Refining a nanobody against the ATP-cone domain of NrdR

The ATP-cone domain of NrdR, a transcriptional repressor from Koribacter versatilis, posed a problem of mixed chemistry. Its largely helical site set hydrophobic side chains among charged ones, so a binder had to cover the former without burying the latter unpaired. All structures and binding effects described here were computed, and none was measured.

Target sequence: YMVVKKDGRRERFDRQKVLNGLMRACEKRPVSIGKLEAIVNEAETFVIDSPERERRTSEIGQLIMEHLKKYDKVAYVRFASVYLDFKDVRE

Starting nanobody, the first working design: QVQLQESGGGLVQAGGSLRLSCAASGRNFSNYIIGWYRQAPGKERELVATILNDEFIVYADSVRGRFTIARDNAKNTVYLQMNSLNPEDTAVYYCNALIFDRPSGRFYEYWGQGTQVTVSS

Co-folded model of the target and the binder:
Amino acid sequence: YMVVKKDGRRERFDRQKVLNGLMRACEKRPVSIGKLEAIVNEAETFVIDSPERERRTSEIGQLIMEHLKKYDKVAYVRFASVYLDFKDVRE
Amino acid sequence: QVQLQESGGGLVQAGGSLRLSCAASGRNFSNYIIGWYRQAPGKERELVATILNDEFIVYADSVRGRFTIARDNAKNTVYLQMNSLNPEDTAVYYCNALIFDRPSGRFYEYWGQGTQVTVSS
């Protein structure tokens, strides 16, 4: 199952990449690793359950941010900052 | 080498308003996550509001609808407009900056000195 980048390129869904971004956003924040792994599981299921087994990076990022906001508002804003940097591959 | 300077604190009657300012020294202010935190006597420091840009703004539930955070990148300044103040808002208010460093993949955090807000009944 695939992730569609902003420029239209496709790559495999990478659980570790998503988890690492969450861990950076949650550094020194009171959000357990188990909750981060649960968010990664939800993101993976979101891609798998699509009709073509693919989702846009923007859709995945939005789903992750919606879940994270429920746990920690600061981590949510921090993840948004990382996510915008992560999306900008044309630097 | 980011320095943050808060201003605008003071004494105000319940129901009144104040506007806090946080001036930042440093490059690339538009990339900073700027927040306001507060600490009342005997309590832990708590989030009040955080802004990345117009799309990503967060408020503590206790201030939602009463406080507004806004940034002016041309002046390297973030404002906290505080309306309908009550005695429970009395605290030292701190400006906070978080800067994401792309090469290291880490956030660096900076704090101001704080400004006192006192709301009398």

Residues were numbered sequentially along each chain, with no antibody scheme. At the start, the binder's CDR2 lay across target M65 and the helical stretch from K73 to S81, while its CDR3 reached target E27, R78, V82 and D85. Mutated positions always refer to the binder.

The first design changed L to P at position 98 and F to W at position 107, both in CDR3. L98 had rested against target R78, and F107 against R78 and V82. Judged against the start, the pair conferred improved predicted binding and became the working design. P98 only grazed R78, but W107 kept the old contacts, lay against target E27 and hydrogen bonded with the backbone of target R24 and, through its own backbone, with E27. Binder E109 also gained a salt bridge to R78. The larger indole, with its NH donor, plausibly helped, though neither mutation was tested alone.

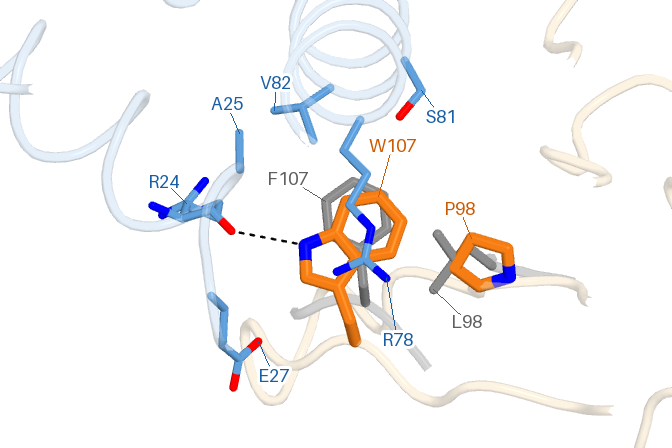
F to W at position 107 and L to P at position 98 near target R24, E27, R78 and V82, with old side chains gray, new ones orange and target residues blue. Only one of the repeated predictions is pictured each time, with dashes for its possible hydrogen bonds; the description keeps to bonds found in a majority of the models.

The next design changed R to G at position 106 and W to N at position 107. R106 had formed a salt bridge with target E27, close to the like charge of target K28, and W107 had spanned R24, E27, R78 and V82. Predicted binding under these mutations was severely impaired, and they were discarded. The binder could not be placed reliably on the target, probably because two large contacting side chains had gone at once.

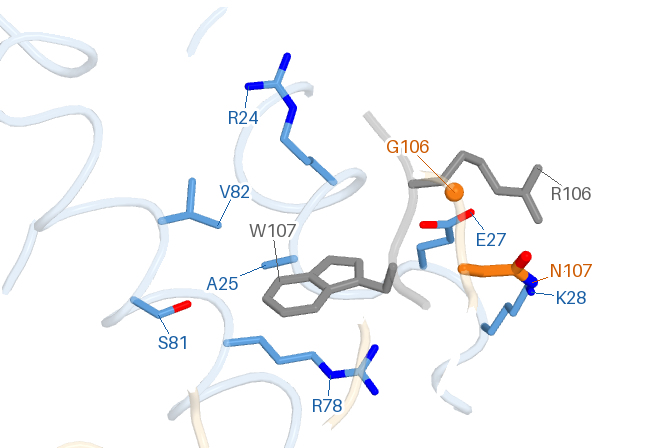
R to G at position 106 and W to N at position 107, laid onto the earlier pose near target E27, K28 and R78.

I to V at position 33, in CDR1, came with Y to F at position 59, in CDR2. I33 had touched target V77, R78 and S81, while the backbone of Y59 hydrogen bonded to target K73. Once both were made, the modelled interaction was undermined, and the working design stayed. F59 kept its bond and binder P98 settled against R78, but V33 reached only V77, making the shorter side chain the likelier cause.

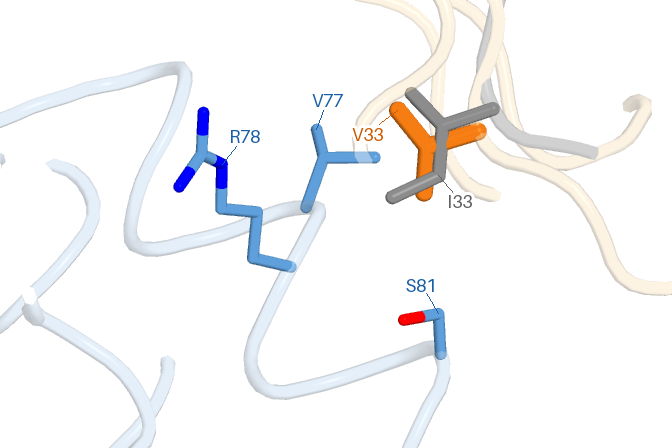
I to V at position 33 beside target V77, R78 and S81.

Another design changed P to D at position 98, where proline had skimmed target R78. This mutant looked like an improvement in the predictions and became the working design. D98 formed a salt bridge with R78, although binder L52 lost contact with target A80. A carboxylate apparently suited the positive guanidinium group better than a nonpolar ring did.

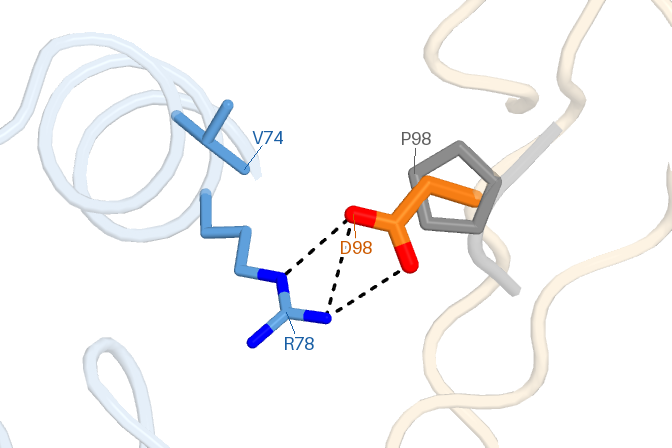
P to D at position 98 beside target V74 and R78.

T to E at position 50 replaced a CDR2 residue that had sat against target V77. The variant's predicted affinity roughly matched that of the working design, which was retained. E50 brushed target K73, V74 and V77 without forming a salt bridge. Binder L52 regained A80, while binder R106 stopped resting against target E27. An acid near a lysine seemed to earn little without actually pairing.

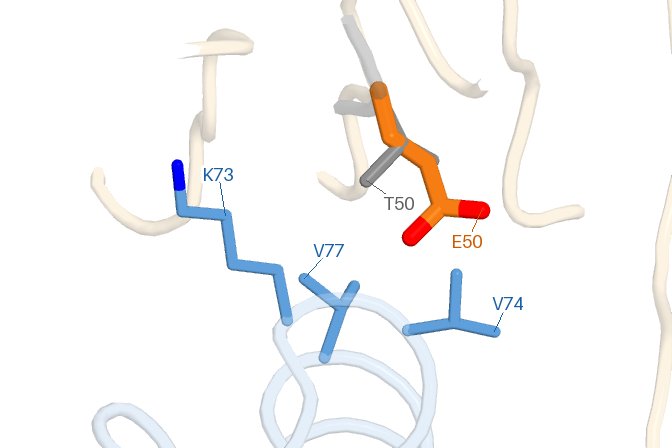
T to E at position 50 beside target K73, V74 and V77.

A further design changed R to H at position 106 and Y to N at position 108. R106 had paired with target E27 beside K28, whereas Y108 had no lasting contact. This variant was expected to bind more tightly and became the working design. H106 lay against E27 and hydrogen bonded to it, and N108 stayed clear. Binder L52 and W107 gained contact with target A80 and E27, respectively. Less repulsion from K28 was one possible reason, but the pair could not establish it.

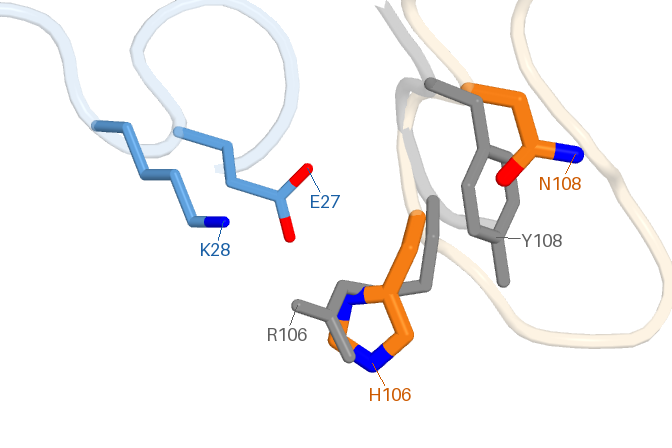
R to H at position 106 and Y to N at position 108, with target E27 and K28.

H to R at position 106 then restored arginine in place of the histidine bonded to target E27. Judged against the working design, this conferred essentially no change in predicted binding, so H106 stayed. The salt bridge to E27 returned, along with the nearness to K28. Either residue seemed to serve, which suggested that the previous gain owed something to N108, for reasons the contacts did not reveal.

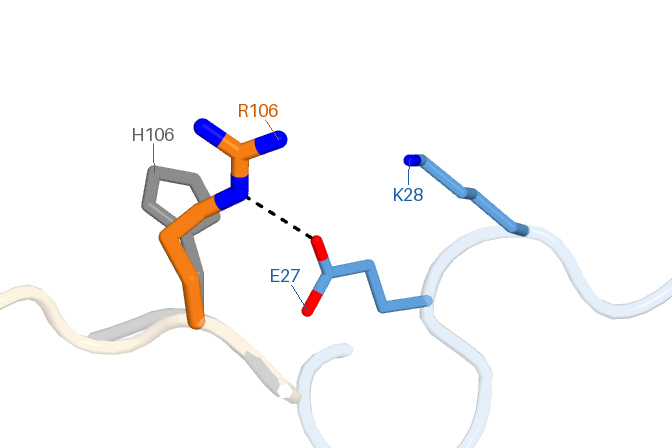
H to R at position 106 beside target E27 and K28.

I to M at position 34, in CDR1, was combined with D to N at position 101, in CDR3. Neither original residue had touched the target consistently. Computed binding under these mutations was improved, and both entered the working design. The replacements made no lasting contact either, so the interface offered no explanation. An effect on loop shape or overall charge was conceivable.

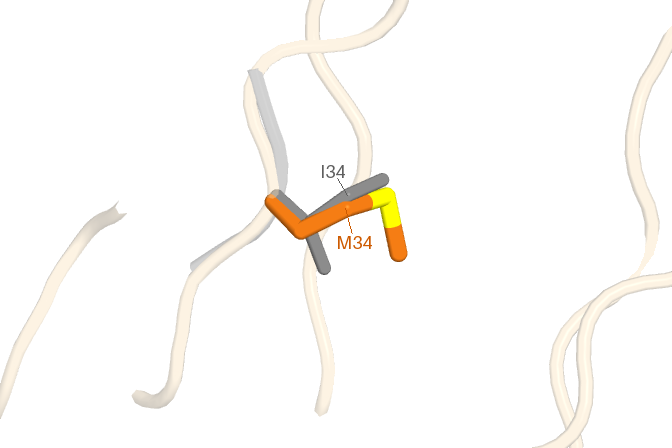
I to M at position 34, with no target residue near enough to draw.

In CDR2, one design changed F to D at position 56 and Y to K at position 59. F56 had covered target M65, Y76 and A80, and Y59 had made its backbone bond to K73. With these in place, the predicted interaction was weakened, and the pair was dropped. D56 only skirted Y76 and A80, and K59 hardly met K73, though binder L47 gained contact there. A short acid was probably poor cover for a hydrophobic patch, and adding a lysine near K73 may have compounded the loss.

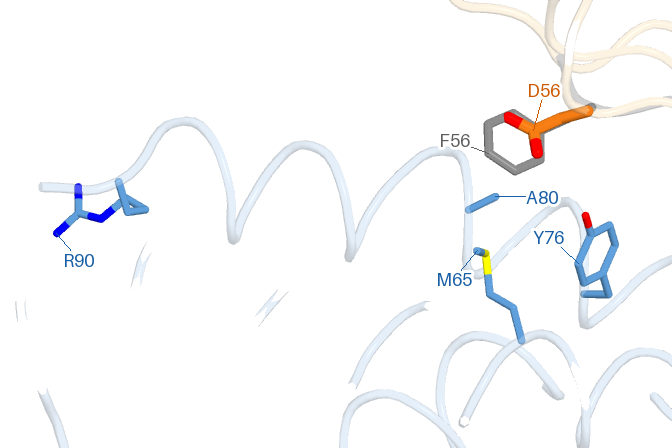
F to D at position 56 near target M65, Y76 and A80.

D to E at position 98 accompanied W to Y at position 107. D98 had paired with target R78, and W107 had linked R24 and E27 with R78 and V82. This mutant looked like a step backward in the modelling and was set aside. E98 kept the salt bridge, but Y107 engaged only R78, lying against it and hydrogen bonding to its backbone. The smaller ring's lost reach was the likelier cause.

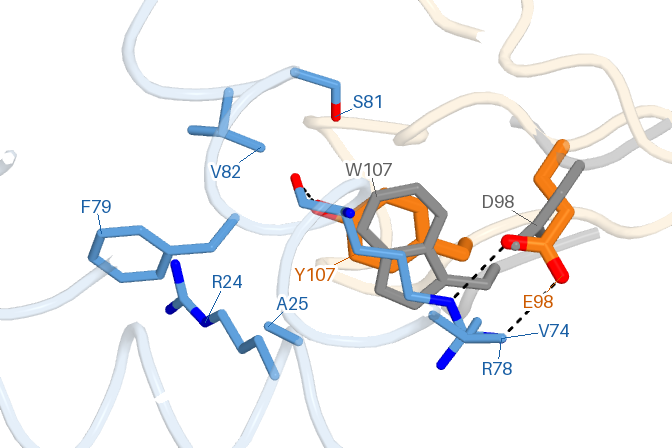
W to Y at position 107 and D to E at position 98 near target R24, R78 and V82.

F to Y at position 100 added a hydroxyl to a CDR3 ring that had rested on target R24 and V82. Predicted affinity came out about level with the working design, and F100 stayed. Y100 kept both contacts and hydrogen bonded to R24. The new bond may only have repaid the cost of taking the hydroxyl out of water.

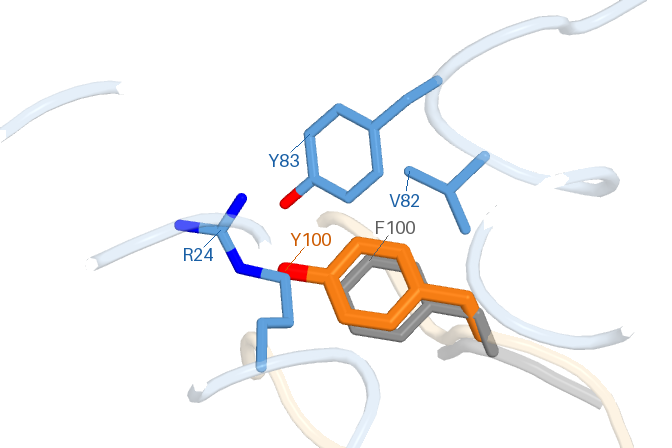
F to Y at position 100 near target R24, V82 and Y83.

Another design changed E to G at position 55, in CDR2, and E to R at position 109, in CDR3. These glutamates had formed salt bridges with target R90 and R78, respectively. The variant was expected to bind far more weakly and was rejected. The binder shifted, G55 made no lasting contact, and R109 lay against target L84 and paired with D85. That new bridge apparently could not offset the lost ones, and R78 may have repelled the incoming arginine.

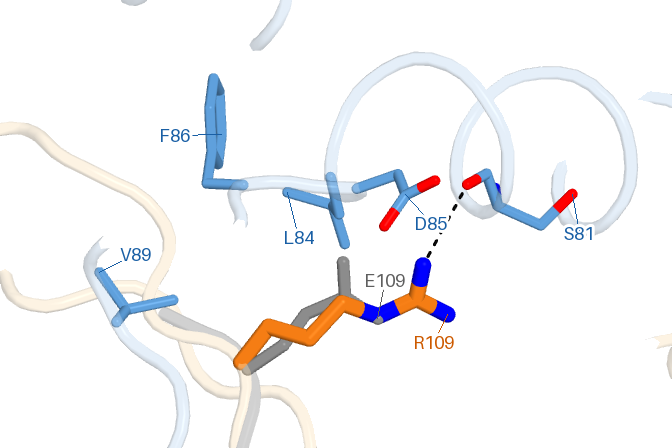
E to R at position 109, with the old binder laid onto the new pose near target L84 and D85.

D to E at position 98 was also tried with R to Y at position 102. D98 had bridged to target R78, while R102, paired with target D85 at the start, by now only grazed V82. Against the working design, these mutations conferred little change in predicted binding and were not kept. E98 held the bridge and rested against R78, and Y102 likewise grazed V82. Either acid seemed acceptable at position 98, which pointed to Y107 as the source of the earlier loss.

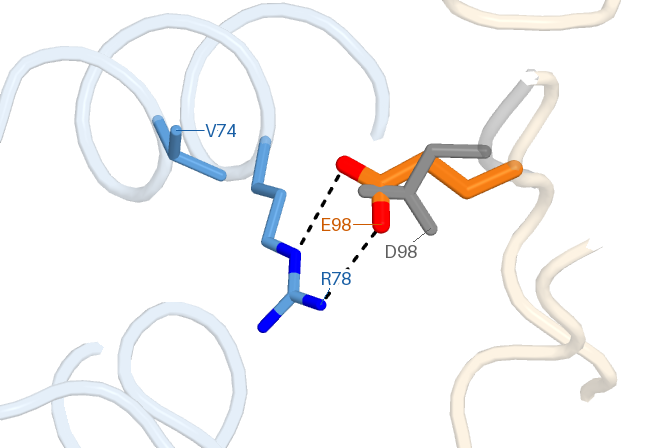
D to E at position 98 beside target V74 and R78.

I to V at position 33 was next paired with H to Q at position 106. I33 had contacted target V77, R78 and S81, and H106 had bonded to E27. Modelled binding under this pair was impaired, so the working design stood. V33 again reached only V77, Q106 scarcely met E27, and binder W107 lost its backbone bond to E27, although binder F56 picked up target L84. Loosening at either position could have been responsible.

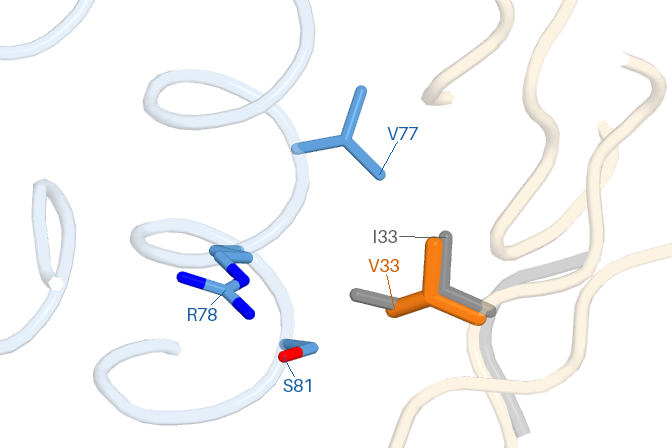
I to V at position 33 against target V77, R78 and S81.

F to Y at position 56 came with W to I at position 107. F56 had covered target M65, Y76 and A80, and W107 had touched R24, E27, R78 and V82. Once these were made, the predicted interaction was badly undermined, and both were discarded. The binder adopted a different pose, with Y56 on target S58, G61 and M65, and I107 on V74 and V77. Losing the indole probably removed an anchor, though the added hydroxyl could also have contributed.

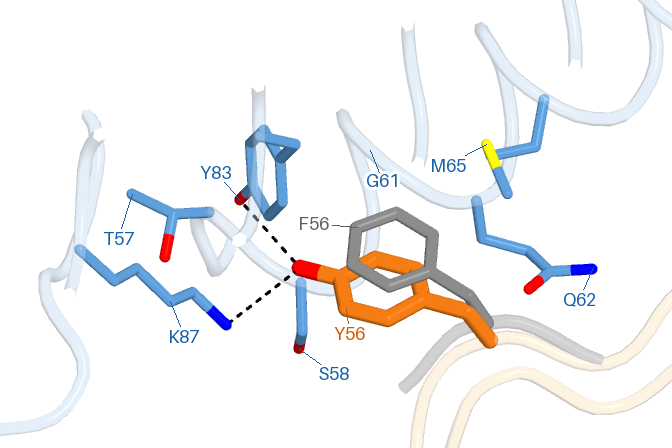
F to Y at position 56, with the old binder laid onto the new pose near target S58, G61 and M65.

At the same sites, a design changed F to L at position 56 and W to D at position 107, replacing the rings that met target M65, Y76 and A80 and target R24, E27, R78 and V82. Computationally, this mutant looked like a large step backward and was dropped. No trustworthy binding arrangement emerged. Both replacements offered less surface, and D107 would presumably have brought a like charge near E27.

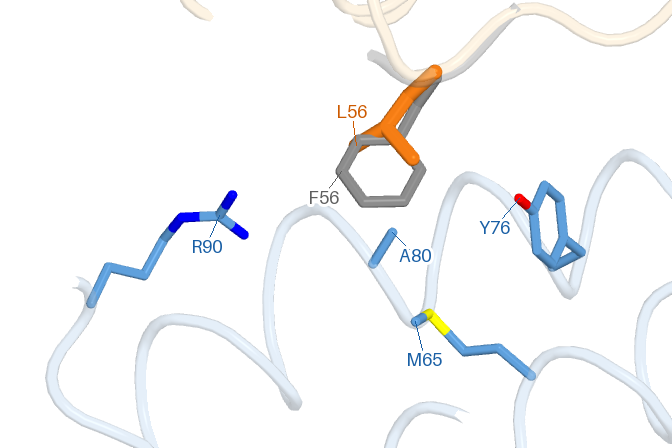
F to L at position 56, laid onto the earlier pose near target M65, Y76 and A80.

In CDR3, F to L at position 100 was combined with G to F at position 105. F100 had rested on target R24 and V82, while G105 had skimmed R24 and E27. Predicted affinity decreased relative to the working design, which was retained. F105 lay against R24, but L100 only grazed V82. Binder L47 traded target V74 for K73, Y59 lost its bond to K73, and W107 no longer rested against E27. Moving the aromatic bulk along the loop seemed to unsettle the wider interface.

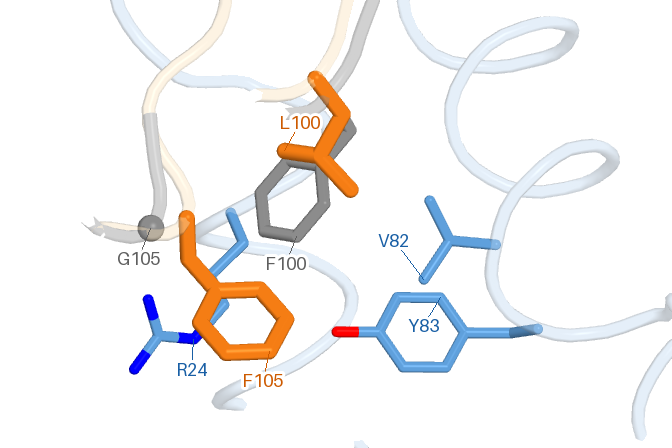
F to L at position 100 and G to F at position 105 near target R24, V82 and Y83.

The best design overall was the one that added M34 and N101, carrying D98, H106, W107 and N108 forward. It was predicted to bind far better than the start, with a confidently modelled interface.

Final sequence: QVQLQESGGGLVQAGGSLRLSCAASGRNFSNYIMGWYRQAPGKERELVATILNDEFIVYADSVRGRFTIARDNAKNTVYLQMNSLNPEDTAVYYCNADIFNRPSGHWNEYWGQGTQVTVSS

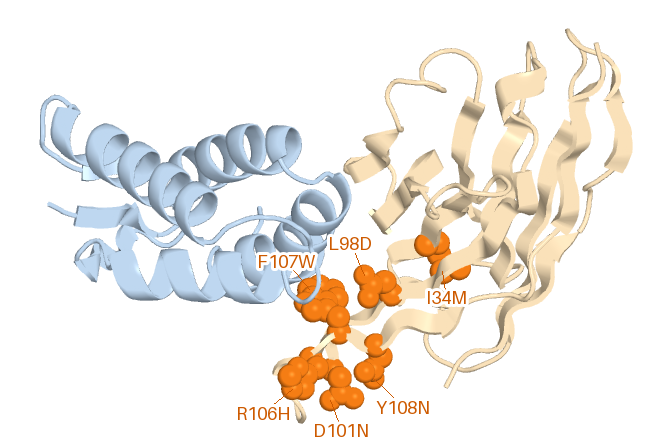
The whole final complex, with the target pale blue, the binder pale orange and side chains that differ from the start as orange spheres.

For this target, the predictions favored a hydrophobic core flanked by matched charges. Binder I33, L47, T50, L52 and V58 covered the helical face around target V77, F56 covered M65, Y76 and A80, and F100 or Y100 met R24 and V82. Tryptophan was favored at position 107, where it joined target R24 and E27 to R78 and V82. Every design lacking it thereafter fared worse, although each carried a second mutation.

Around that core, the predictions favored acids facing the target's basic residues: D or E at position 98 and E109 toward R78, E55 toward R90, and D61 toward K73, which also bonded to the backbone of Y59. Position 106 accepted H or R opposite target E27. M34, N101 and N108 accompanied predicted gains without lasting contacts. On evidence mostly from paired mutations, the changes to avoid were shortening I33, giving up the rings at positions 56, 100 and 107, putting a charge on the hydrophobic patch, and removing or reversing the acids that paired with the target's arginines.